# Shaping a minibinder for a MoaD/ThiS family protein

A phenylalanine sits in a loop of our target, a MoaD/ThiS family protein. The site around it mixes nonpolar proline, alanine and valine with histidine and several charged side chains.

Target sequence: MPVTVRIPAPLRKVTNDKDRVEVDAENLADMVQAMEEQYPGIKERLLDEAGELRHFVNIYVNGEDVQFLDGLETAISESDEVSIVPAVAGGLN

Starting binder, 90 residues with four helices: SPELARRERELREEAAELLREILEKGVSEGELKELLAQPRERMKEIFIVQLLKKGVSEADAEKYGKEFRDYLAELDNEEMVEFAKETFGQ

Co-folded model of the target and the binder:
Amino acid sequence: MPVTVRIPAPLRKVTNDKDRVEVDAENLADMVQAMEEQYPGIKERLLDEAGELRHFVNIYVNGEDVQFLDGLETAISESDEVSIVPAVAGGLN
Amino acid sequence: SPELARRERELREEAAELLREILEKGVSEGELKELLAQPRERMKEIFIVQLLKKGVSEADAEKYGKEFRDYLAELDNEEMVEFAKETFGQ
């Protein structure tokens, strides 16, 4: 069941300029692993050496910041909207 | 804290101006790498302010800010510029 993940501009060099990628995953940890298999280098952009989400990277599922859900264990499905966003993103959001 | 919100807004505005000036110079890739150290420091400062607003201790905020700056220093110029644009609100 593929999940669509929106990729922010700073990460698109790793995803070959794609602003969206599709992966099969049932939670965010599996999502990151599946993304790494398709786009080597993406995991180190998202996770630190301990495997935790980097403090300057946010992930939203259907508009909710996953730090208010289950973090990397947050469940996802093909109907969900997943976005990766730099925590320091400025402007109106 | 109203002071932290004002500090963050000021940092973003100053950093956006700085980045625009750097990019308008049309310098070599090597010169750009050196000049981008300035926006990189500002991005660290912005992140620290955001962490303080969320109640992160000053010690932890400084630690995470340095980790962010070190991460940014390993990016190539294209990635760094795109990250800076995202940070400063374009």

Every structure and outcome here is a computed estimate, and nothing has been measured. Each mutant is made from, and compared with, the best design so far: the incumbent.

## Mutant 1: Phe68Leu

Q: Binder Phe68, in helix 3, rests against target Phe56 and Val88. In which direction does Phe68Leu push binding?

A: Nowhere much, the prediction says, so the incumbent stays. Leucine keeps target Phe56 but loses Val88, which binder Phe83 picks up. A smaller hydrophobe seems adequate here.

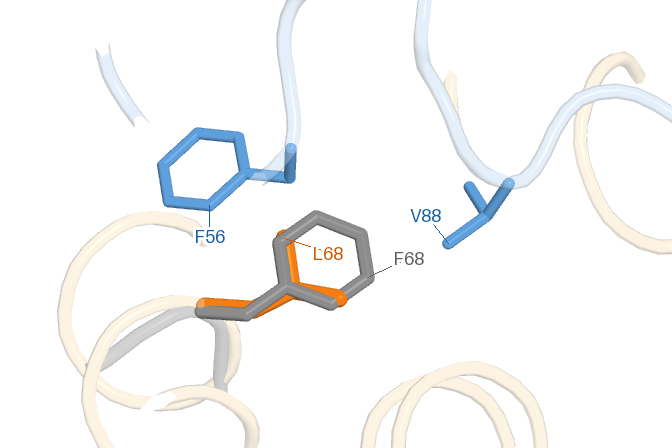
Phe68Leu, with the old side chain in gray, the new one in orange, and target Phe56 and Val88 in blue. These views use one predicted model apiece and draw its polar contacts as dashes; a bond that most other predictions lack is treated as absent in the text.

## Mutant 2: Phe68Asn

Q: Take the same ring, beside target Phe56 and Val88. Is it true that Phe68Asn would leave binding unaffected?

A: No, predicted binding drops sharply, and Phe68 stays. Asparagine retains target Phe56 just as leucine does, so the likely cost is placing a polar amide in nonpolar surroundings.

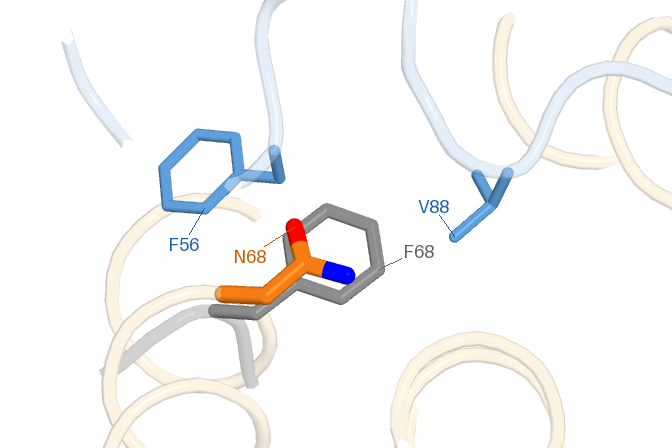
Phe68Asn beside target Phe56 and Val88.

## Mutant 3: Tyr71Ser and Glu86Pro

Q: Binder Tyr71 (helix 3) touches target Arg45, Arg54 and Phe56. Binder Glu86 (helix 4) touches target Pro10 and shares a backbone hydrogen bond with target Gly90. With Tyr71Ser and Glu86Pro, is binding tightened or loosened?

A: Greatly loosened, by prediction, and neither is kept. The binder cannot be placed reliably, so its contacts are unknown. Losing the ring, distorting a helix with proline, or both could be responsible.

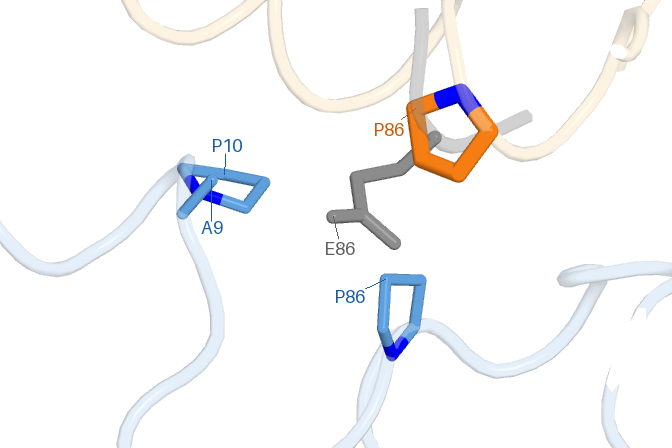
Binder mutation Glu86Pro near target Ala9, Pro10 and Pro86.

## Mutant 4: Tyr71Trp

Q: Binder Tyr71 again lies against target Arg45, Arg54 and Phe56. How would you characterise the outcome of Tyr71Trp?

A: Improved predicted binding, and a new incumbent. Tryptophan keeps target Arg54 and Phe56, reaches Pro10 and Pro86, and hydrogen-bonds to the Arg45 backbone. Nearby contacts also shift, with binder Ile46 replacing Phe47 against target Val88. The larger indole probably helps by bridging nonpolar patches while donating a hydrogen bond.

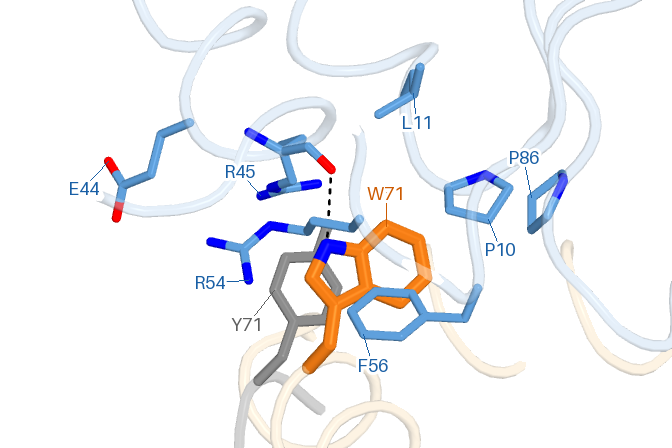
Tyr71Trp among target Pro10, Arg45, Arg54, Phe56 and Pro86.

## Mutant 5: Phe47Leu and Glu78Asp

Q: Binder Phe47 (helix 2) meets target His55, Phe56 and Ala87, while binder Glu78 (helix 4) salt-bridges target Lys13. Which way do Phe47Leu and Glu78Asp push binding?

A: Downward, in the model, so the incumbent holds. Leucine touches only target Phe56, and aspartate has no lasting partner. Both may be too short, but their effects cannot be separated.

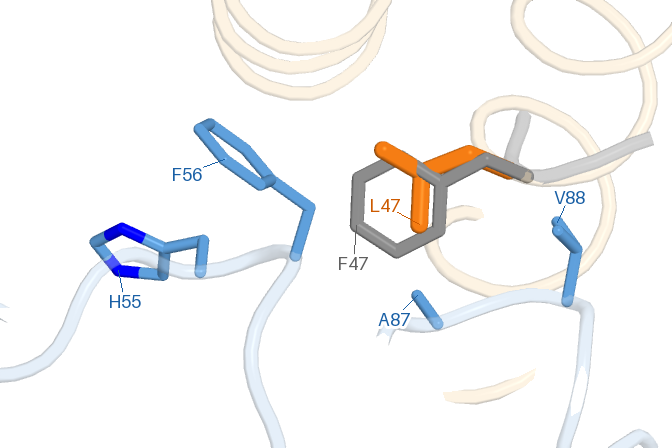
Phe47Leu beside target His55, Phe56, Ala87 and Val88.

## Mutant 6: Asp76Gln and Glu78Met

Q: Binder Asp76, in a loop, and Glu78 both salt-bridge target Lys13. Would Asp76Gln and Glu78Met leave binding unaffected?

A: Yes, predicted binding is essentially unaffected, and the incumbent stays. Glutamine still touches target Lys13, methionine disengages, and both bridges vanish. These charge pairs appear dispensable, perhaps because water competes for them.

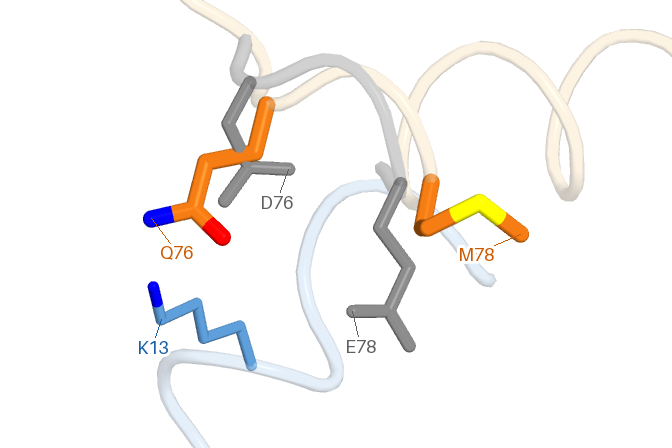
Asp76Gln and Glu78Met near target Lys13.

## Mutant 7: Glu86Ile and Thr87Tyr

Q: In helix 4, binder Glu86 now salt-bridges target Arg12, and binder Thr87 touches target Val88 and Ala89. Do Glu86Ile and Thr87Tyr tighten or loosen binding?

A: They are predicted to loosen it severely and are dropped. Isoleucine finds no stable partner, and tyrosine only grazes target Ala87 and Val88. Binder Arg12 and Ile46 also lose target Val88. The bulky tyrosine may displace this loop, though the lost bridge could contribute.

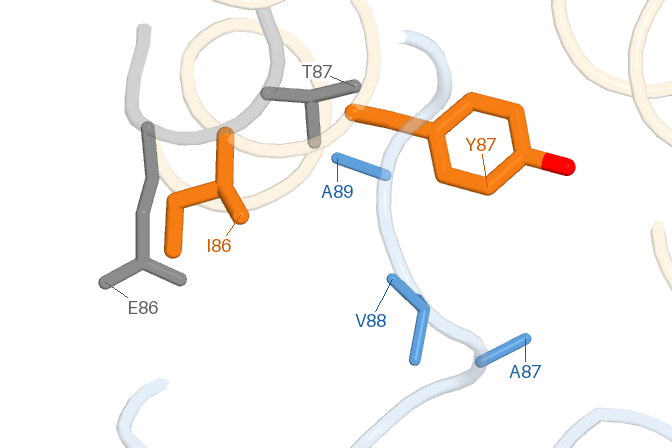
Thr87Tyr and Glu86Ile near target Ala87, Val88 and Ala89, with the old binder laid onto the new pose.

## Mutant 8: Phe47Tyr and Glu78Lys

Q: Return to binder Phe47, against target His55, Phe56 and Ala87, and binder Glu78, paired with target Lys13. What is the binding outcome of Phe47Tyr and Glu78Lys?

A: Improved binding, as modelled, and both enter the incumbent. Tyrosine keeps the ring contacts and hydrogen-bonds to the side chain and backbone of target His55, which also gains a bond from binder Glu67. Lysine bridges to target Asp17. The added hydroxyl is a plausible cause, but neither mutation is tested alone.

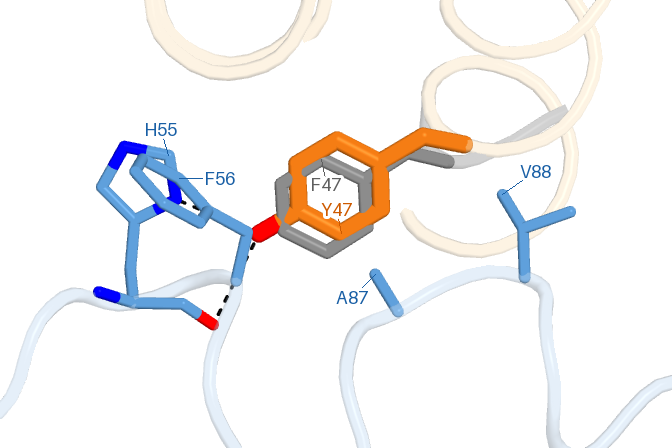
Phe47Tyr beside target His55, Phe56, Ala87 and Val88.

## Mutant 9: Leu75Thr and Glu79Asn

Q: Binder loop residue Leu75 touches target Pro10. Binder Glu79 (helix 4) touches target Lys13 and salt-bridges Arg45. Where do Leu75Thr and Glu79Asn send binding?

A: Upward, by prediction, so both are carried forward. Threonine keeps target Pro10, and asparagine meets target Ala9. Binder Trp71 trades target Arg54 for Leu11 and closer engagement with Arg45, including a hydrogen bond from its own backbone. Together, the smaller neighbours may let the tryptophan settle in.

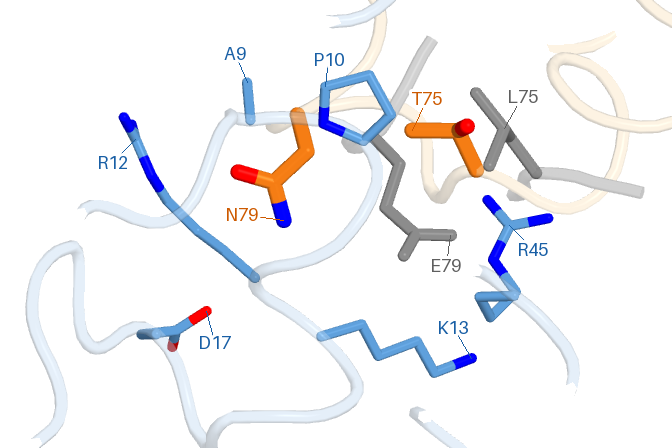
Glu79Asn and Leu75Thr near target Ala9, Pro10, Lys13 and Arg45.

## Mutant 10: Glu82Trp

Q: Binder Glu82, in helix 4, lies against target Ala9. Is it true that Glu82Trp would make no difference to binding?

A: Yes, little change is predicted, and Glu82 stays. Tryptophan likewise touches only target Ala9, apparently finding no pocket for its extra bulk.

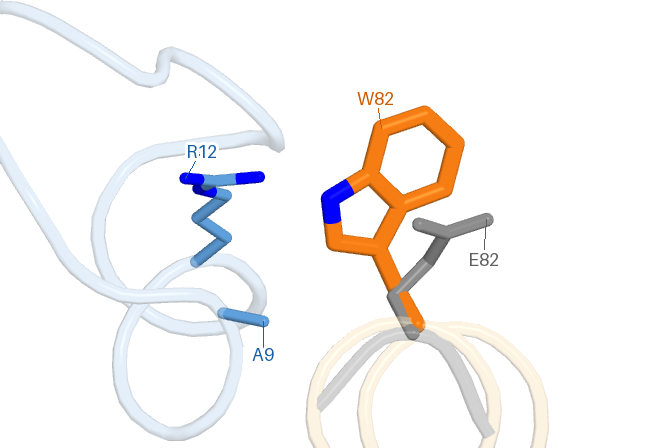
Glu82Trp near target Ala9 and Arg12.

## Mutant 11: Thr75Val and Lys78Glu

Q: Binder Thr75 touches target Pro10, and binder Lys78 pairs with target Asp17. With Thr75Val and Lys78Glu, is binding tighter or looser?

A: Seemingly neither, in the model, and the incumbent remains. Valine keeps target Pro10, while glutamate has no lasting partner. Unless the effects cancel, neither the threonine hydroxyl nor that bridge matters much.

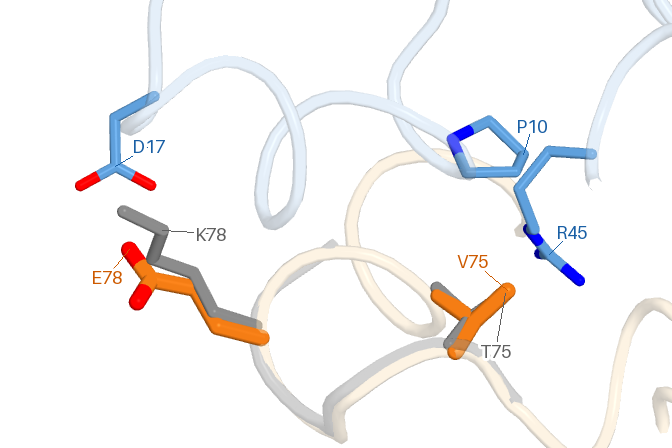
Thr75Val and Lys78Glu near target Pro10, Asp17 and Arg45.

## Mutant 12: Tyr47Leu and Gln50Met

Q: Binder Tyr47 hydrogen-bonds to target His55 and touches Phe56 and Ala87. Binder Gln50, also in helix 2, brushes target Val88. How would you describe binding after Tyr47Leu and Gln50Met?

A: Badly impaired, by prediction, so both are discarded. No trustworthy arrangement of the complex emerges. Losing the ring and its hydrogen bonds is a likely cause, echoing mutant 5, but methionine may share the blame.

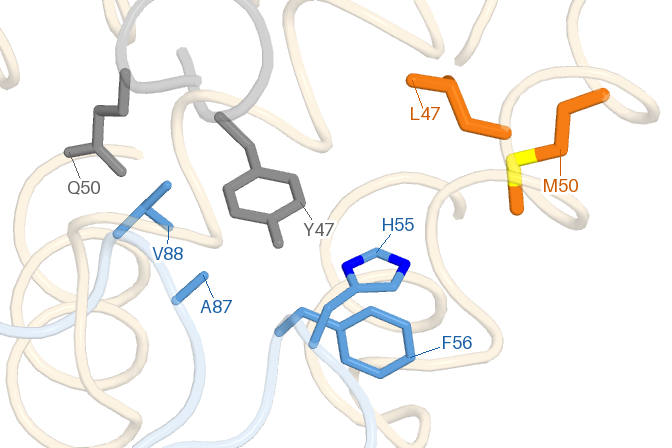
Tyr47Leu and Gln50Met near target His55, Phe56, Ala87 and Val88, with the mutant laid onto the earlier design's pose.

## Mutant 13: Arg12Ala and Trp71Val

Q: Binder Arg12 (helix 1) hydrogen-bonds to the backbone of target Val88. Binder Trp71 engages target Pro10, Leu11, Arg45, Phe56 and Pro86. In which direction do Arg12Ala and Trp71Val move binding?

A: Steeply downward, as computed, and the incumbent stands. Alanine merely skims target Leu92, and valine keeps only target Phe56. Valine probably cannot fill the indole's space, though the lost arginine bond may also count.

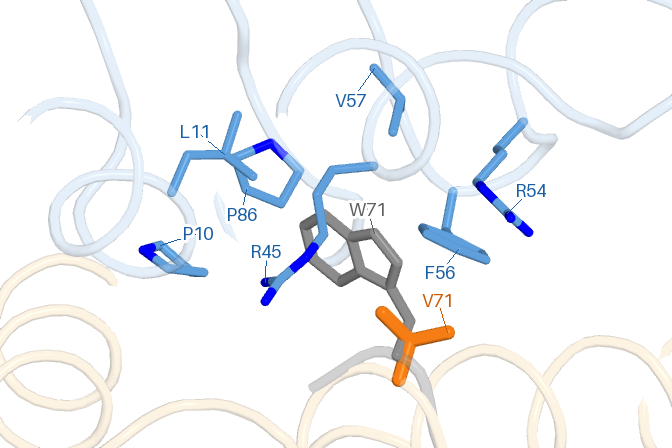
Trp71Val among target Pro10, Leu11, Arg45, Phe56 and Pro86.

## Mutant 14: Asp76Trp and Phe83Leu

Q: Binder Asp76 touches target Lys13, and binder Phe83 (helix 4) spans target Pro10, Pro86 and Ala89. Would binding be unaffected by Asp76Trp and Phe83Leu?

A: No, a large drop is predicted, and neither is kept. Tryptophan still touches target Lys13, but leucine reaches only target Pro10. That suggests the missing ring matters, without excusing a bulky residue in the loop.

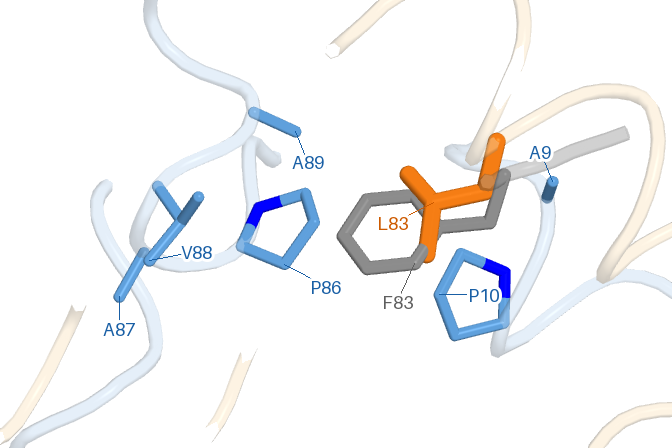
Phe83Leu near target Pro10, Pro86 and Ala89.

## Mutant 15: Leu72Tyr

Q: Binder Leu72, in helix 3, sits against target Pro10. Does Leu72Tyr tighten or loosen binding?

A: It loosens it, by the look of the model, so leucine stays. Tyrosine makes no lasting contact, binder Thr75 loses target Pro10, and binder Glu74 loses its bridge to target Arg45. The ring probably fits poorly and unsettles its neighbours.

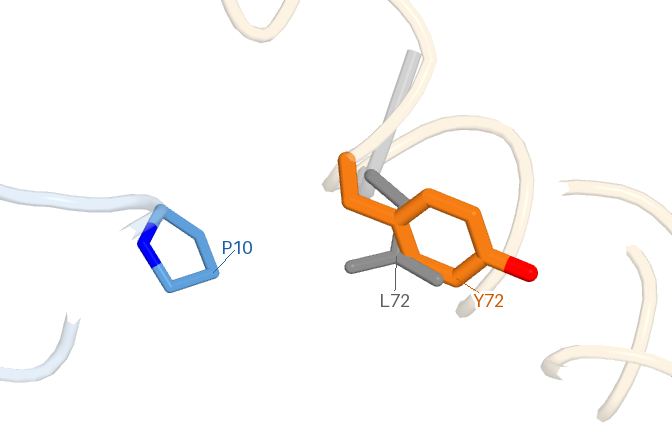
Leu72Tyr beside target Pro10.

## Mutant 16: Arg20Glu and Met43Leu

Q: Binder Arg20 (helix 1) has no regular target partner, while binder Met43 (helix 2) touches target Val88. How would you characterise the outcome of Arg20Glu and Met43Leu?

A: Roughly unchanged predicted binding, and the same incumbent. Glutamate is equally unengaged, and leucine keeps target Val88, presumably because either hydrophobe can cover it.

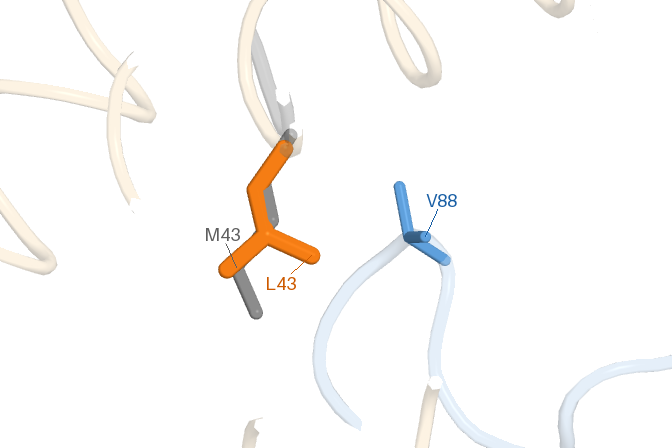
Met43Leu beside target Val88.

## Mutant 17: Leu72Lys

Q: Consider binder Leu72 against target Pro10 again. Which way does Leu72Lys push binding?

A: Far downward, by prediction, and leucine is retained. Lysine fails to hold target Pro10, and binder Glu74 no longer nestles against target Arg45. A charge is probably costly in this nonpolar spot.

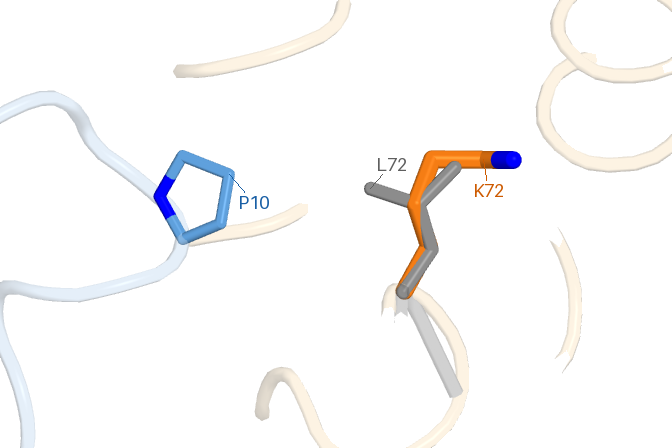
Leu72Lys beside target Pro10.

## What this target wants

The best design overall is mutant 9, predicted to bind far better than the start. It carries Phe47Tyr, Tyr71Trp, Leu75Thr, Glu78Lys and Glu79Asn.

Final sequence: SPELARRERELREEAAELLREILEKGVSEGELKELLAQPRERMKEIYIVQLLKKGVSEADAEKYGKEFRDWLAETDNKNMVEFAKETFGQ

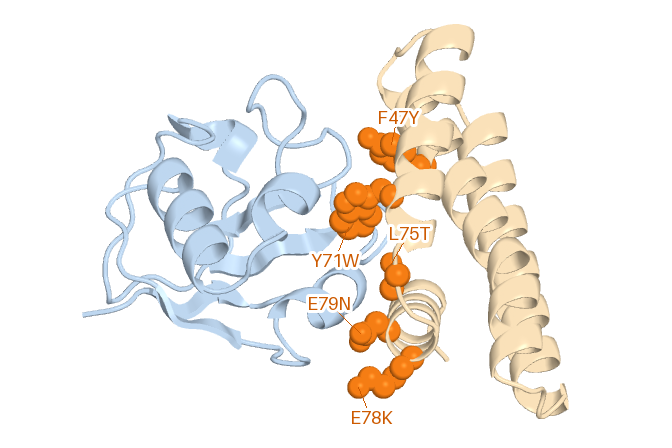
The final complex, with the target pale blue, the binder pale orange, and side chains that differ from the start as orange spheres.

The predictions favor a nonpolar core whose rings also make hydrogen bonds. The clearest case is binder Trp71, which spans target Pro10, Phe56 and Pro86 and bonds to the Arg45 backbone. Binder position 72 prefers leucine against target Pro10, and position 68 accepts phenylalanine or leucine against target Phe56.

Paired mutations suggest, less firmly, keeping binder Tyr47 at target His55, binder Phe83 across the target's Pro10 and Pro86, and compact residues at binder positions 75 and 79. Target Val88 is held by binder Arg12, Met43, Ile46, Phe68 and Thr87, an arrangement that seems worth preserving.

Binder positions 20, 78 and 82 look tolerant, and salt bridges to target Lys13 and Asp17 appear optional. The predictions disfavor asparagine at binder position 68 and tyrosine or lysine at 72. Judging from the pairs, also avoid shrinking the binder's rings at 47, 71 and 83, or introducing proline at 86 or bulk at 87.